The target is an AraC family transcriptional regulator from Streptomyces, possibly a single domain of it.

Target sequence: RAGRQVGLSDRQFAAVRELIDARLSEPLSLEDLASAAGLGVSQFARRFKARVGCPPHRYLVRVRVEQAARLLRAGSMPIAQVAAACGFSHQEHLSRVVRAHFGTTPAALRREG

Starting nanobody, numbered sequentially along the chain: QVQLVESGGGLVQPGGSLRLSCAASGFTFGIYAMGWFRQDPGKEREFVAALIWYSGYTAYADSVKGRFTISRDNAKNTLYLQMNNPKPEDTAVYYCAREGSFGNIRRRETYGYWGQGTQVTVSS

Predicted complex (target, then binder):
Amino acid sequence: RAGRQVGLSDRQFAAVRELIDARLSEPLSLEDLASAAGLGVSQFARRFKARVGCPPHRYLVRVRVEQAARLLRAGSMPIAQVAAACGFSHQEHLSRVVRAHFGTTPAALRREG
Amino acid sequence: QVQLVESGGGLVQPGGSLRLSCAASGFTFGIYAMGWFRQDPGKEREFVAALIWYSGYTAYADSVKGRFTISRDNAKNTLYLQMNNPKPEDTAVYYCAREGSFGNIRRRETYGYWGQGTQVTVSS
Repeated sequence: RAGRQVGLSDRQFAAVRELIDARLSEPLSLEDLASAAGLGVSQFARRFKARVGCPPHRYLVRVRVEQAARLLRAGSMPIAQVAAACGFSHQEHLSRVVRAHFGTTPAALRREG
Repeated sequence: QVQLVESGGGLVQPGGSLRLSCAASGFTFGIYAMGWFRQDPGKEREFVAALIWYSGYTAYADSVKGRFTISRDNAKNTLYLQMNNPKPEDTAVYYCAREGSFGNIRRRETYGYWGQGTQVTVSS
């Protein structure tokens, strides 16, 4: 019987979030996240989406861009350094994602702070 | 099923204050962005404020910045809009909304779930 797919448990999600927080500035693969939850990649992706409502990579990008926004508003760290601290490959990459999620630019977020 | 119920609307004098509430149910509240939009008759819903629940990040329309504050209460699964120093131009129906999928939190199209709205009238 088709029904709502079972999502990650609270413990599994907490483990994934803890890994993301600890390694935010570093590359994180789907395999890394799945291992934190104690699942194979395919099962992890399905259960993560069932719990969170989006694929793991989109969630990771959201966490990174939110942290970047906090850094931009809180201080004067160079934008390239903010990008590196949050796991973005280049300043342009951060700028594109900031626009996609906040409808503005890193410079504008800095002026808001 | 997702339900959003606004309350707290009504008549307020310029320079006064009013707090809108949005009680949310039917989902895990903490992982979604939520927002307030407002609508004049015959116009599209206009962005007022948004909060990304997990991080606490907030964004405001320029027209309300410094006067309105969006906030949340995790224990009550409730989103608030504190409206200080309201102006006649703030008169509108105010809607609570929840993100349908992750996207630009300032855009109406990002939001897939909406309350019925609560009227706020600022006397002139």

All structures and binding effects described here are computed, not measured.

The first design carries A33D in CDR1 and ranks far worse than the parent sequence, which at this stage is the starting nanobody. The binder's Ala33 only grazes target Arg62. An aspartate might be expected to pair with that arginine, yet no reliable binding pose emerges. A nearby opposite charge is evidently not enough, perhaps because there is little room for a larger, polar side chain.

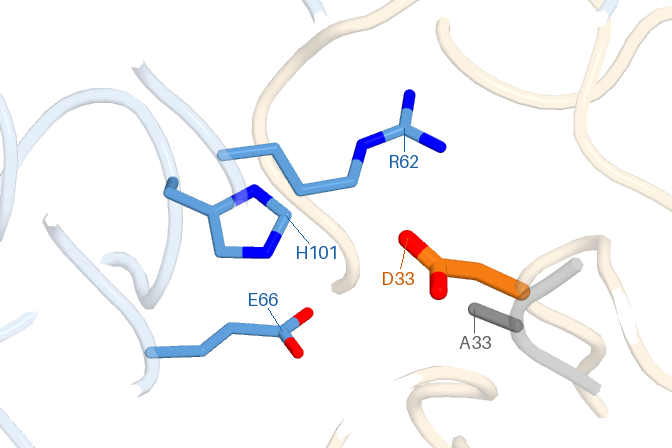
Close-up of A33D near target Arg62, Glu66 and His101, with the old side chain in gray, the new one in orange and target residues in blue. Only one of the repeated predictions is pictured each time, with dashes for its possible hydrogen bonds; the text goes by what most predictions agree on, which may be fewer bonds.

With I31L and Y57E together, the design ranks lower. The binder's Ile31 has no consistent contact, whereas its Tyr57, in CDR2, rests against target Ala69, Arg73, Phe102 and Leu109. Placing a carboxylate on this largely nonpolar patch is plausibly costly, but the variant cannot be placed with confidence and the two mutations cannot be separated.

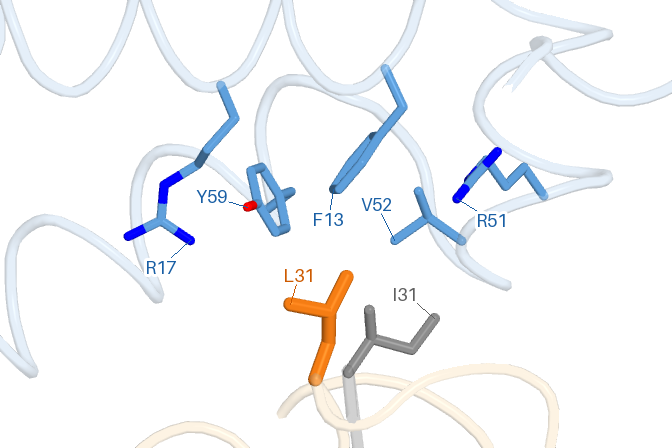
I31L with target Phe13, Arg17, Arg51, Val52 and Tyr59.

Combining Y54W, N104P and I105V makes the modelled interaction much weaker. In the parent sequence, Tyr54 lies against target Arg17 and hydrogen-bonds to it, while Asn104 and Ile105 of CDR3 pair their backbone with that of target Ala100 and His101. Proline lacks an amide hydrogen and restricts the backbone, so it could disturb this pairing, although no dependable pose is available to show it.

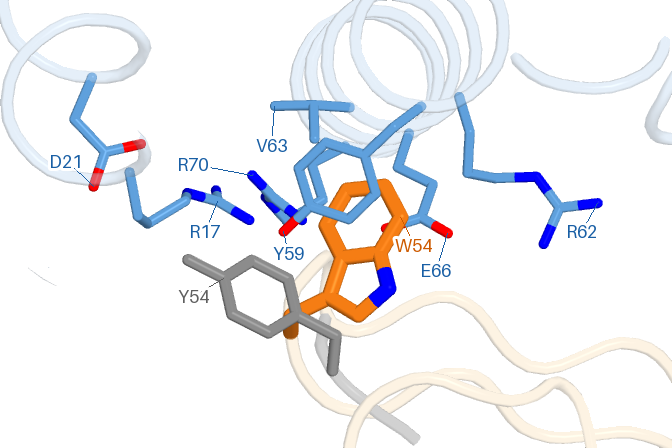
Y54W, overlaid on the parent pose, near target Arg17, Tyr59 and Glu66.

The combination Y32R, Y57I and E99I ranks far lower. It replaces three interacting binder residues: Tyr32, which hydrogen-bonds to the backbone of target Val52; Tyr57, on the nonpolar patch; and Glu99, which forms a salt bridge with target Arg62. Removing an acid and adding an arginine seems ill suited to an arginine-rich surface, but the uncertain pose implicates no single mutation.

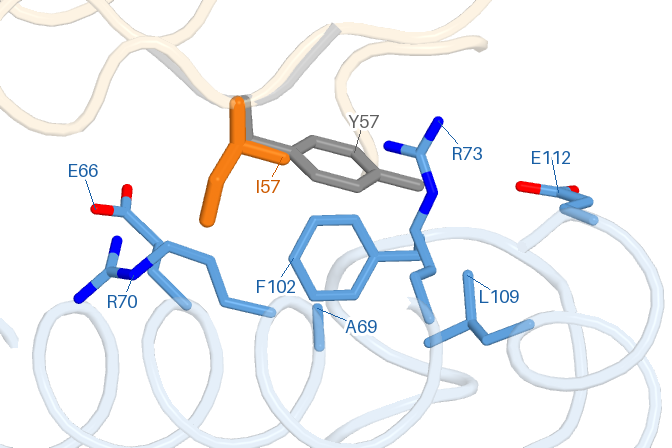
Y57I, overlaid on the parent pose, near target Ala69, Arg73, Phe102 and Leu109.

A33S, made alone, also ranks far worse. Serine adds just a hydroxyl to the binder's alanine beside target Arg62, yet the complex is no longer modelled convincingly. The aspartate's charge therefore cannot be the whole explanation at this position.

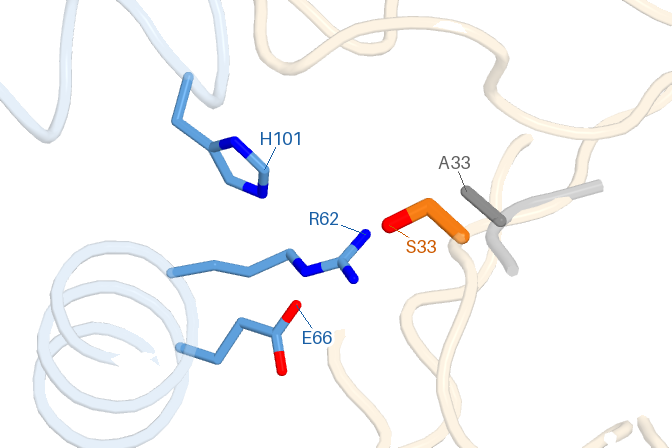
A33S with target Arg62, Glu66 and His101.

Under A33I, the modelled interaction again becomes much weaker, and the binder has no well-defined pose. Acidic, polar and hydrophobic replacements have now fared alike. Ala33's marginal contact with target Arg62 does not explain this; its small size may instead matter for how the binder's loops fit together.

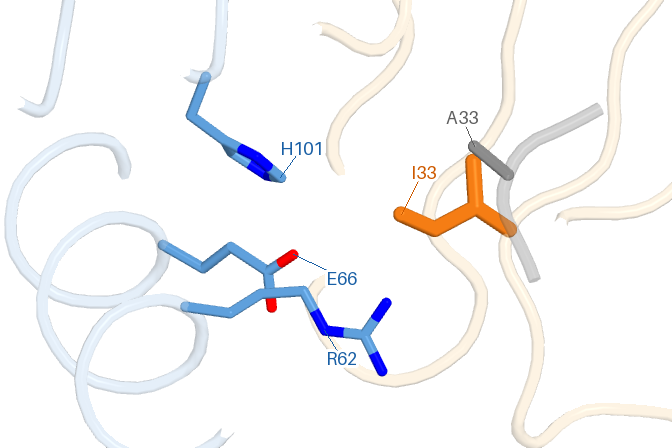
A33I with target Arg62, Glu66 and His101.

The CDR2 mutation Y54S ranks better. The binder gives up the tyrosine's packing and hydrogen bond with target Arg17, and the serine only brushes target Glu66. These contacts do not account for the gain, though a smaller residue may let the loop settle more easily. This design becomes the parent sequence.

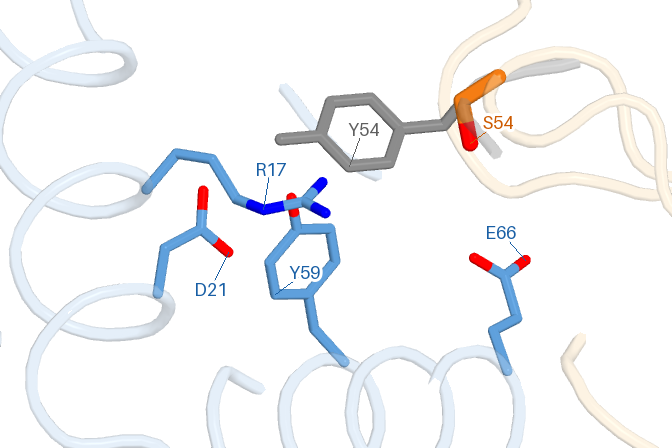
Y54S with target Arg17, Asp21, Tyr59 and Glu66.

A design with I52S, S54Y and R106E ranks far below the new parent sequence. It restores the less favored tyrosine at binder position 54 and shortens Ile52, which packs against target Arg62, Glu66 and Phe102. It also reverses the charge of binder Arg106, a hydrogen-bond donor to the backbone of target Phe102. With no trustworthy pose, the loss cannot be apportioned.

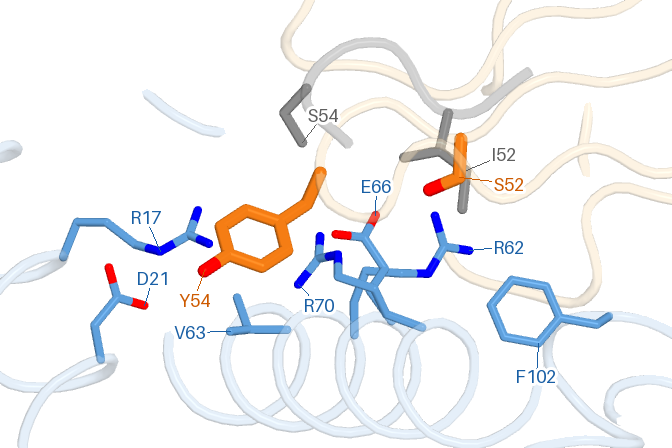
S54Y and I52S, overlaid on the parent pose, near target Arg17, Arg62, Glu66 and Phe102.

Pairing I52M with I105H leaves the modelled interaction much weaker. Both binder isoleucines lean on target Phe102, and Ile105 also makes a backbone hydrogen bond with target His101. A longer, flexible methionine and a more polar histidine may fit poorly around the same ring, but the pose is too uncertain to confirm this.

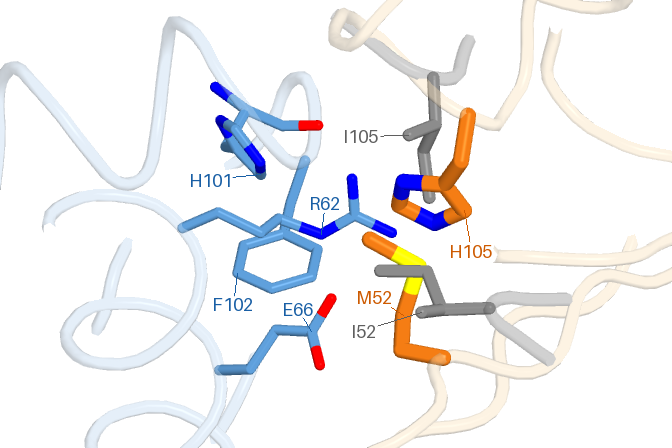
I52M and I105H with target Arg62, Glu66, His101 and Phe102.

A33V together with R106G ranks far worse and yields no reliable pose. Valine enlarges the binder's sensitive position 33, while glycine removes the side chain that hydrogen-bonds to the backbone of target Phe102 and lies against target Gly103. Given the earlier results at position 33, the loss need not come from the missing arginine.

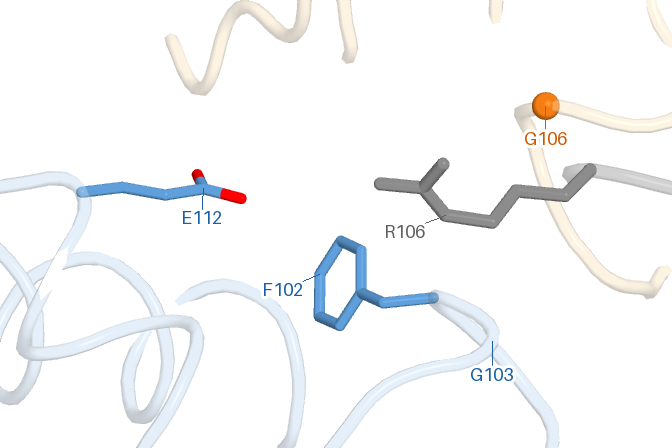
R106G with target Phe102, Gly103 and Glu112.

The mutations I52P, S101V and G103H together rank much lower. In the parent sequence, Ile52 sits against target Arg62, Glu66 and Phe102, Ser101 skims target Arg58, and the backbone of binder Gly103 hydrogen-bonds to target Arg62. Proline could distort CDR2, and histidine offers no negative charge to the two arginines. Both ideas remain conjecture, as the variant has no settled pose.

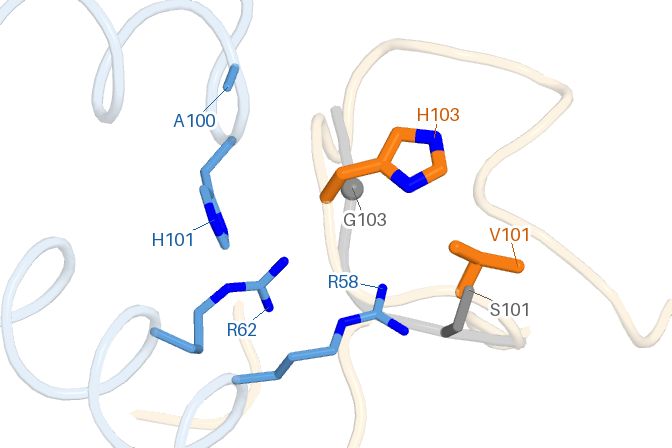
G103H and S101V, overlaid on the parent pose, near target Arg58, Arg62 and Ala100.

When N104L accompanies I105V, the modelled interaction gets much weaker. Besides its backbone pairing with target Ala100, the binder's Asn104 hydrogen-bonds to the backbone of target Gly103, which a leucine side chain cannot do. Valine also offers less surface to target Phe102 than isoleucine does. Either change could contribute to the absence of a credible pose.

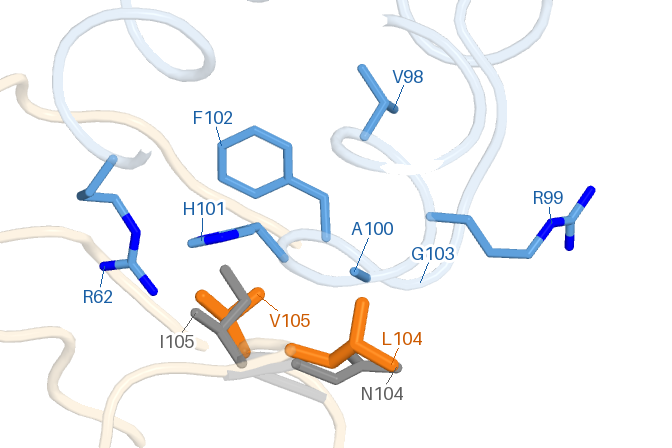
N104L and I105V, overlaid on the parent pose, near target Ala100, His101, Phe102 and Gly103.

The design bearing T58F and N104I ranks far worse, again without a dependable pose. The binder's Thr58 makes only glancing contact with target Arg73, so phenylalanine adds bulk at the margin of the interface. Isoleucine removes the amide of Asn104 and branches close to the paired backbone. Losing Asn104 is a recurring suspect, though it has not been tested alone.

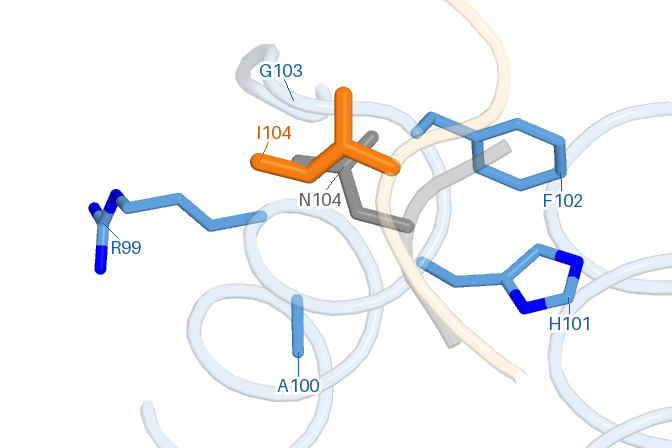
N104I with target Arg99, Ala100, His101, Phe102 and Gly103.

With W53F and G103E, the modelled interaction gets much stronger. Binder position 53 has no steady contact with either aromatic residue. The new Glu103 keeps the backbone hydrogen bond to target Arg62 and adds a salt bridge with target Arg58, whose charge it complements. Elsewhere, the backbone of binder Ser101 gains a hydrogen bond to that same Arg58, and binder Phe102 packs against target Val52. Binder Ile31 meanwhile leaves target Arg62, and binder Ile52 leaves target Phe102. The salt bridge is an attractive explanation, but W53F may contribute by reshaping CDR2. Both mutations pass into the parent sequence.

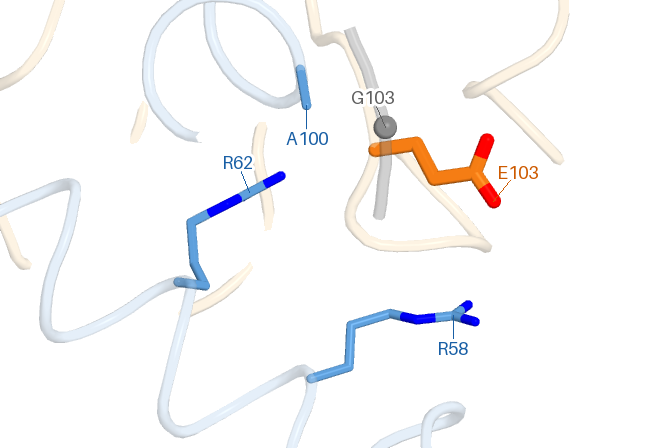
G103E with target Arg58, Arg62 and Ala100.

Y32N combined with G100K ranks far lower. The binder's Tyr32 packs against target Val52 and hydrogen-bonds to its backbone; the shorter asparagine does neither and merely grazes target Arg62. Lysine, replacing a glycine that skims target Gly53, makes only faint contact with that residue and target Val52. Binder Ile31 gains contacts with target Arg62 and Val63, but binder Tyr57, Thr58 and Ser101 lose theirs with target Ala69, Arg73 and Arg58, respectively. The whole binder appears to shift.

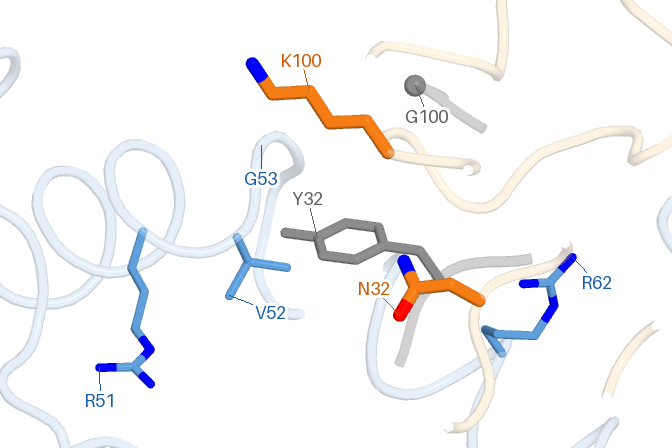
Y32N and G100K with target Arg51, Val52, Gly53 and Arg62.

On its own, G100Q makes the modelled interaction much weaker. The glutamine packs against target Gly53, and binder Ile31 and Ile52 regain packing on target Arg62 and Phe102, respectively. However, binder Tyr32 loses its packing on target Val52, and the CDR2 contacts with target Ala69 and Arg73 are lost again. A long side chain at position 100 probably pushes the binder out of its preferred seat, so an added contact there is no advantage.

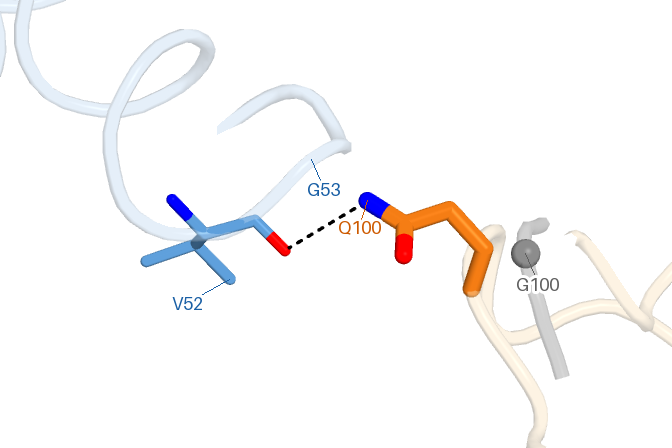
G100Q with target Val52 and Gly53.

S54A with N104Y ranks far worse. Alanine removes the hydroxyl of binder Ser54 near target Glu66, while tyrosine puts a large ring where binder Asn104 pairs with the backbone of target Ala100. The variant cannot be positioned confidently. The result fits a preference for asparagine at 104, without excluding a role for the serine.

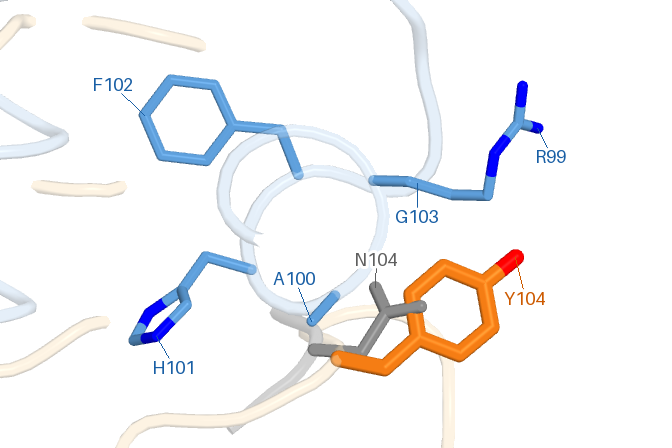
N104Y with target Arg99, Ala100, His101, Phe102 and Gly103.

Three CDR2 mutations, I52S, G56F and Y57V, together rank higher. Ser52 trades the isoleucine's packing on target Arg62 and Glu66 for a hydrogen bond to Glu66 and contact with target Phe102. Where the binder's Gly56 had no steady contact, Phe56 lies against target Ala69 and Arg70, and its backbone hydrogen-bonds to target Arg73. Val57 retains only the target Phe102 and Leu109 portion of the tyrosine's patch, so two residues now seem to share the work of one.

Binder Phe53 also comes to rest on target Arg62 and Val63, and binder Thr28 hydrogen-bonds to target Arg51, while binder Ile31 and Ser55 lose contact with target Tyr59 and Glu66, respectively. No mutation can be credited alone, but I52S, seen earlier in a poorly ranked combination, is tolerated in this setting. All three are carried forward.

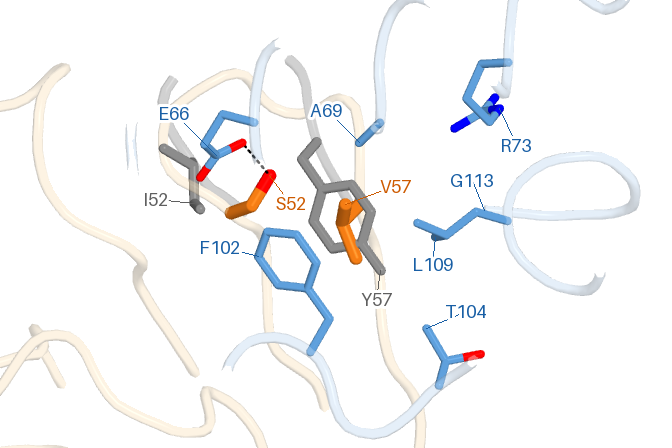
Y57V and I52S with target Glu66, Ala69, Arg73, Phe102 and Leu109.

This design is the best overall. It carries I52S, W53F, Y54S, G56F, Y57V and G103E, ranks far better than the starting nanobody and has a confidently predicted interface.

Final sequence: QVQLVESGGGLVQPGGSLRLSCAASGFTFGIYAMGWFRQDPGKEREFVAALSFSSFVTAYADSVKGRFTISRDNAKNTLYLQMNNPKPEDTAVYYCAREGSFENIRRRETYGYWGQGTQVTVSS

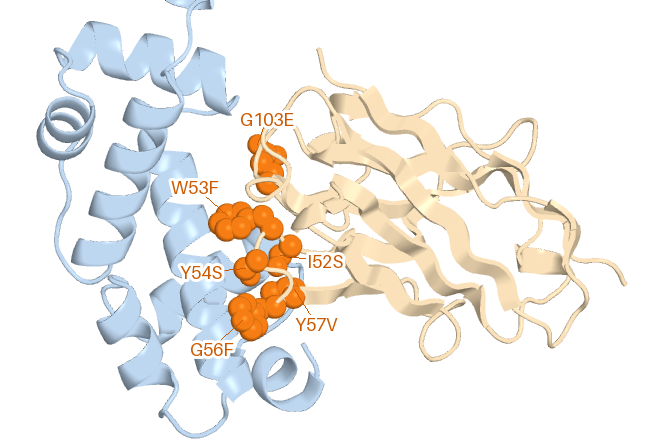
The final complex, with the target in pale blue, the binder in pale orange and side chains that differ from the start as orange spheres.

For this target, the predictions favor a CDR2 that combines small polar residues with hydrophobic cover. Binder Ser52 and Ser54 hydrogen-bond to target Glu66, Phe53 covers target Arg62 and Val63, and Phe56 and Val57 span target Ala69, Arg70, Phe102 and Leu109. In CDR1, Ile31 and Tyr32 pack around target Val52, and the tyrosine hydrogen-bonds to the target backbone. Framework Lys65 adds a salt bridge to target Glu112.

In CDR3, they favor acidic residues near target Arg58 and Arg62. Binder Glu99 forms a salt bridge with Arg62, and Glu103 holds that arginine through its backbone, although its own salt bridge to Arg58 is not evident in the final model. The binder's aromatic Phe102 packs among target Val52, Cys54 and both arginines, while Asn104 and Ile105 pair with the backbone of target Ala100 and His101.

The clearest changes to avoid are enlarging binder Ala33 or Gly100, since single mutations at each greatly weaken predicted binding. Tyrosine at 54 is less favored than serine. Replacing binder Tyr32, Glu99, Asn104, Ile105 or Arg106 is also disfavored, though less certainly, because each was changed only alongside other positions.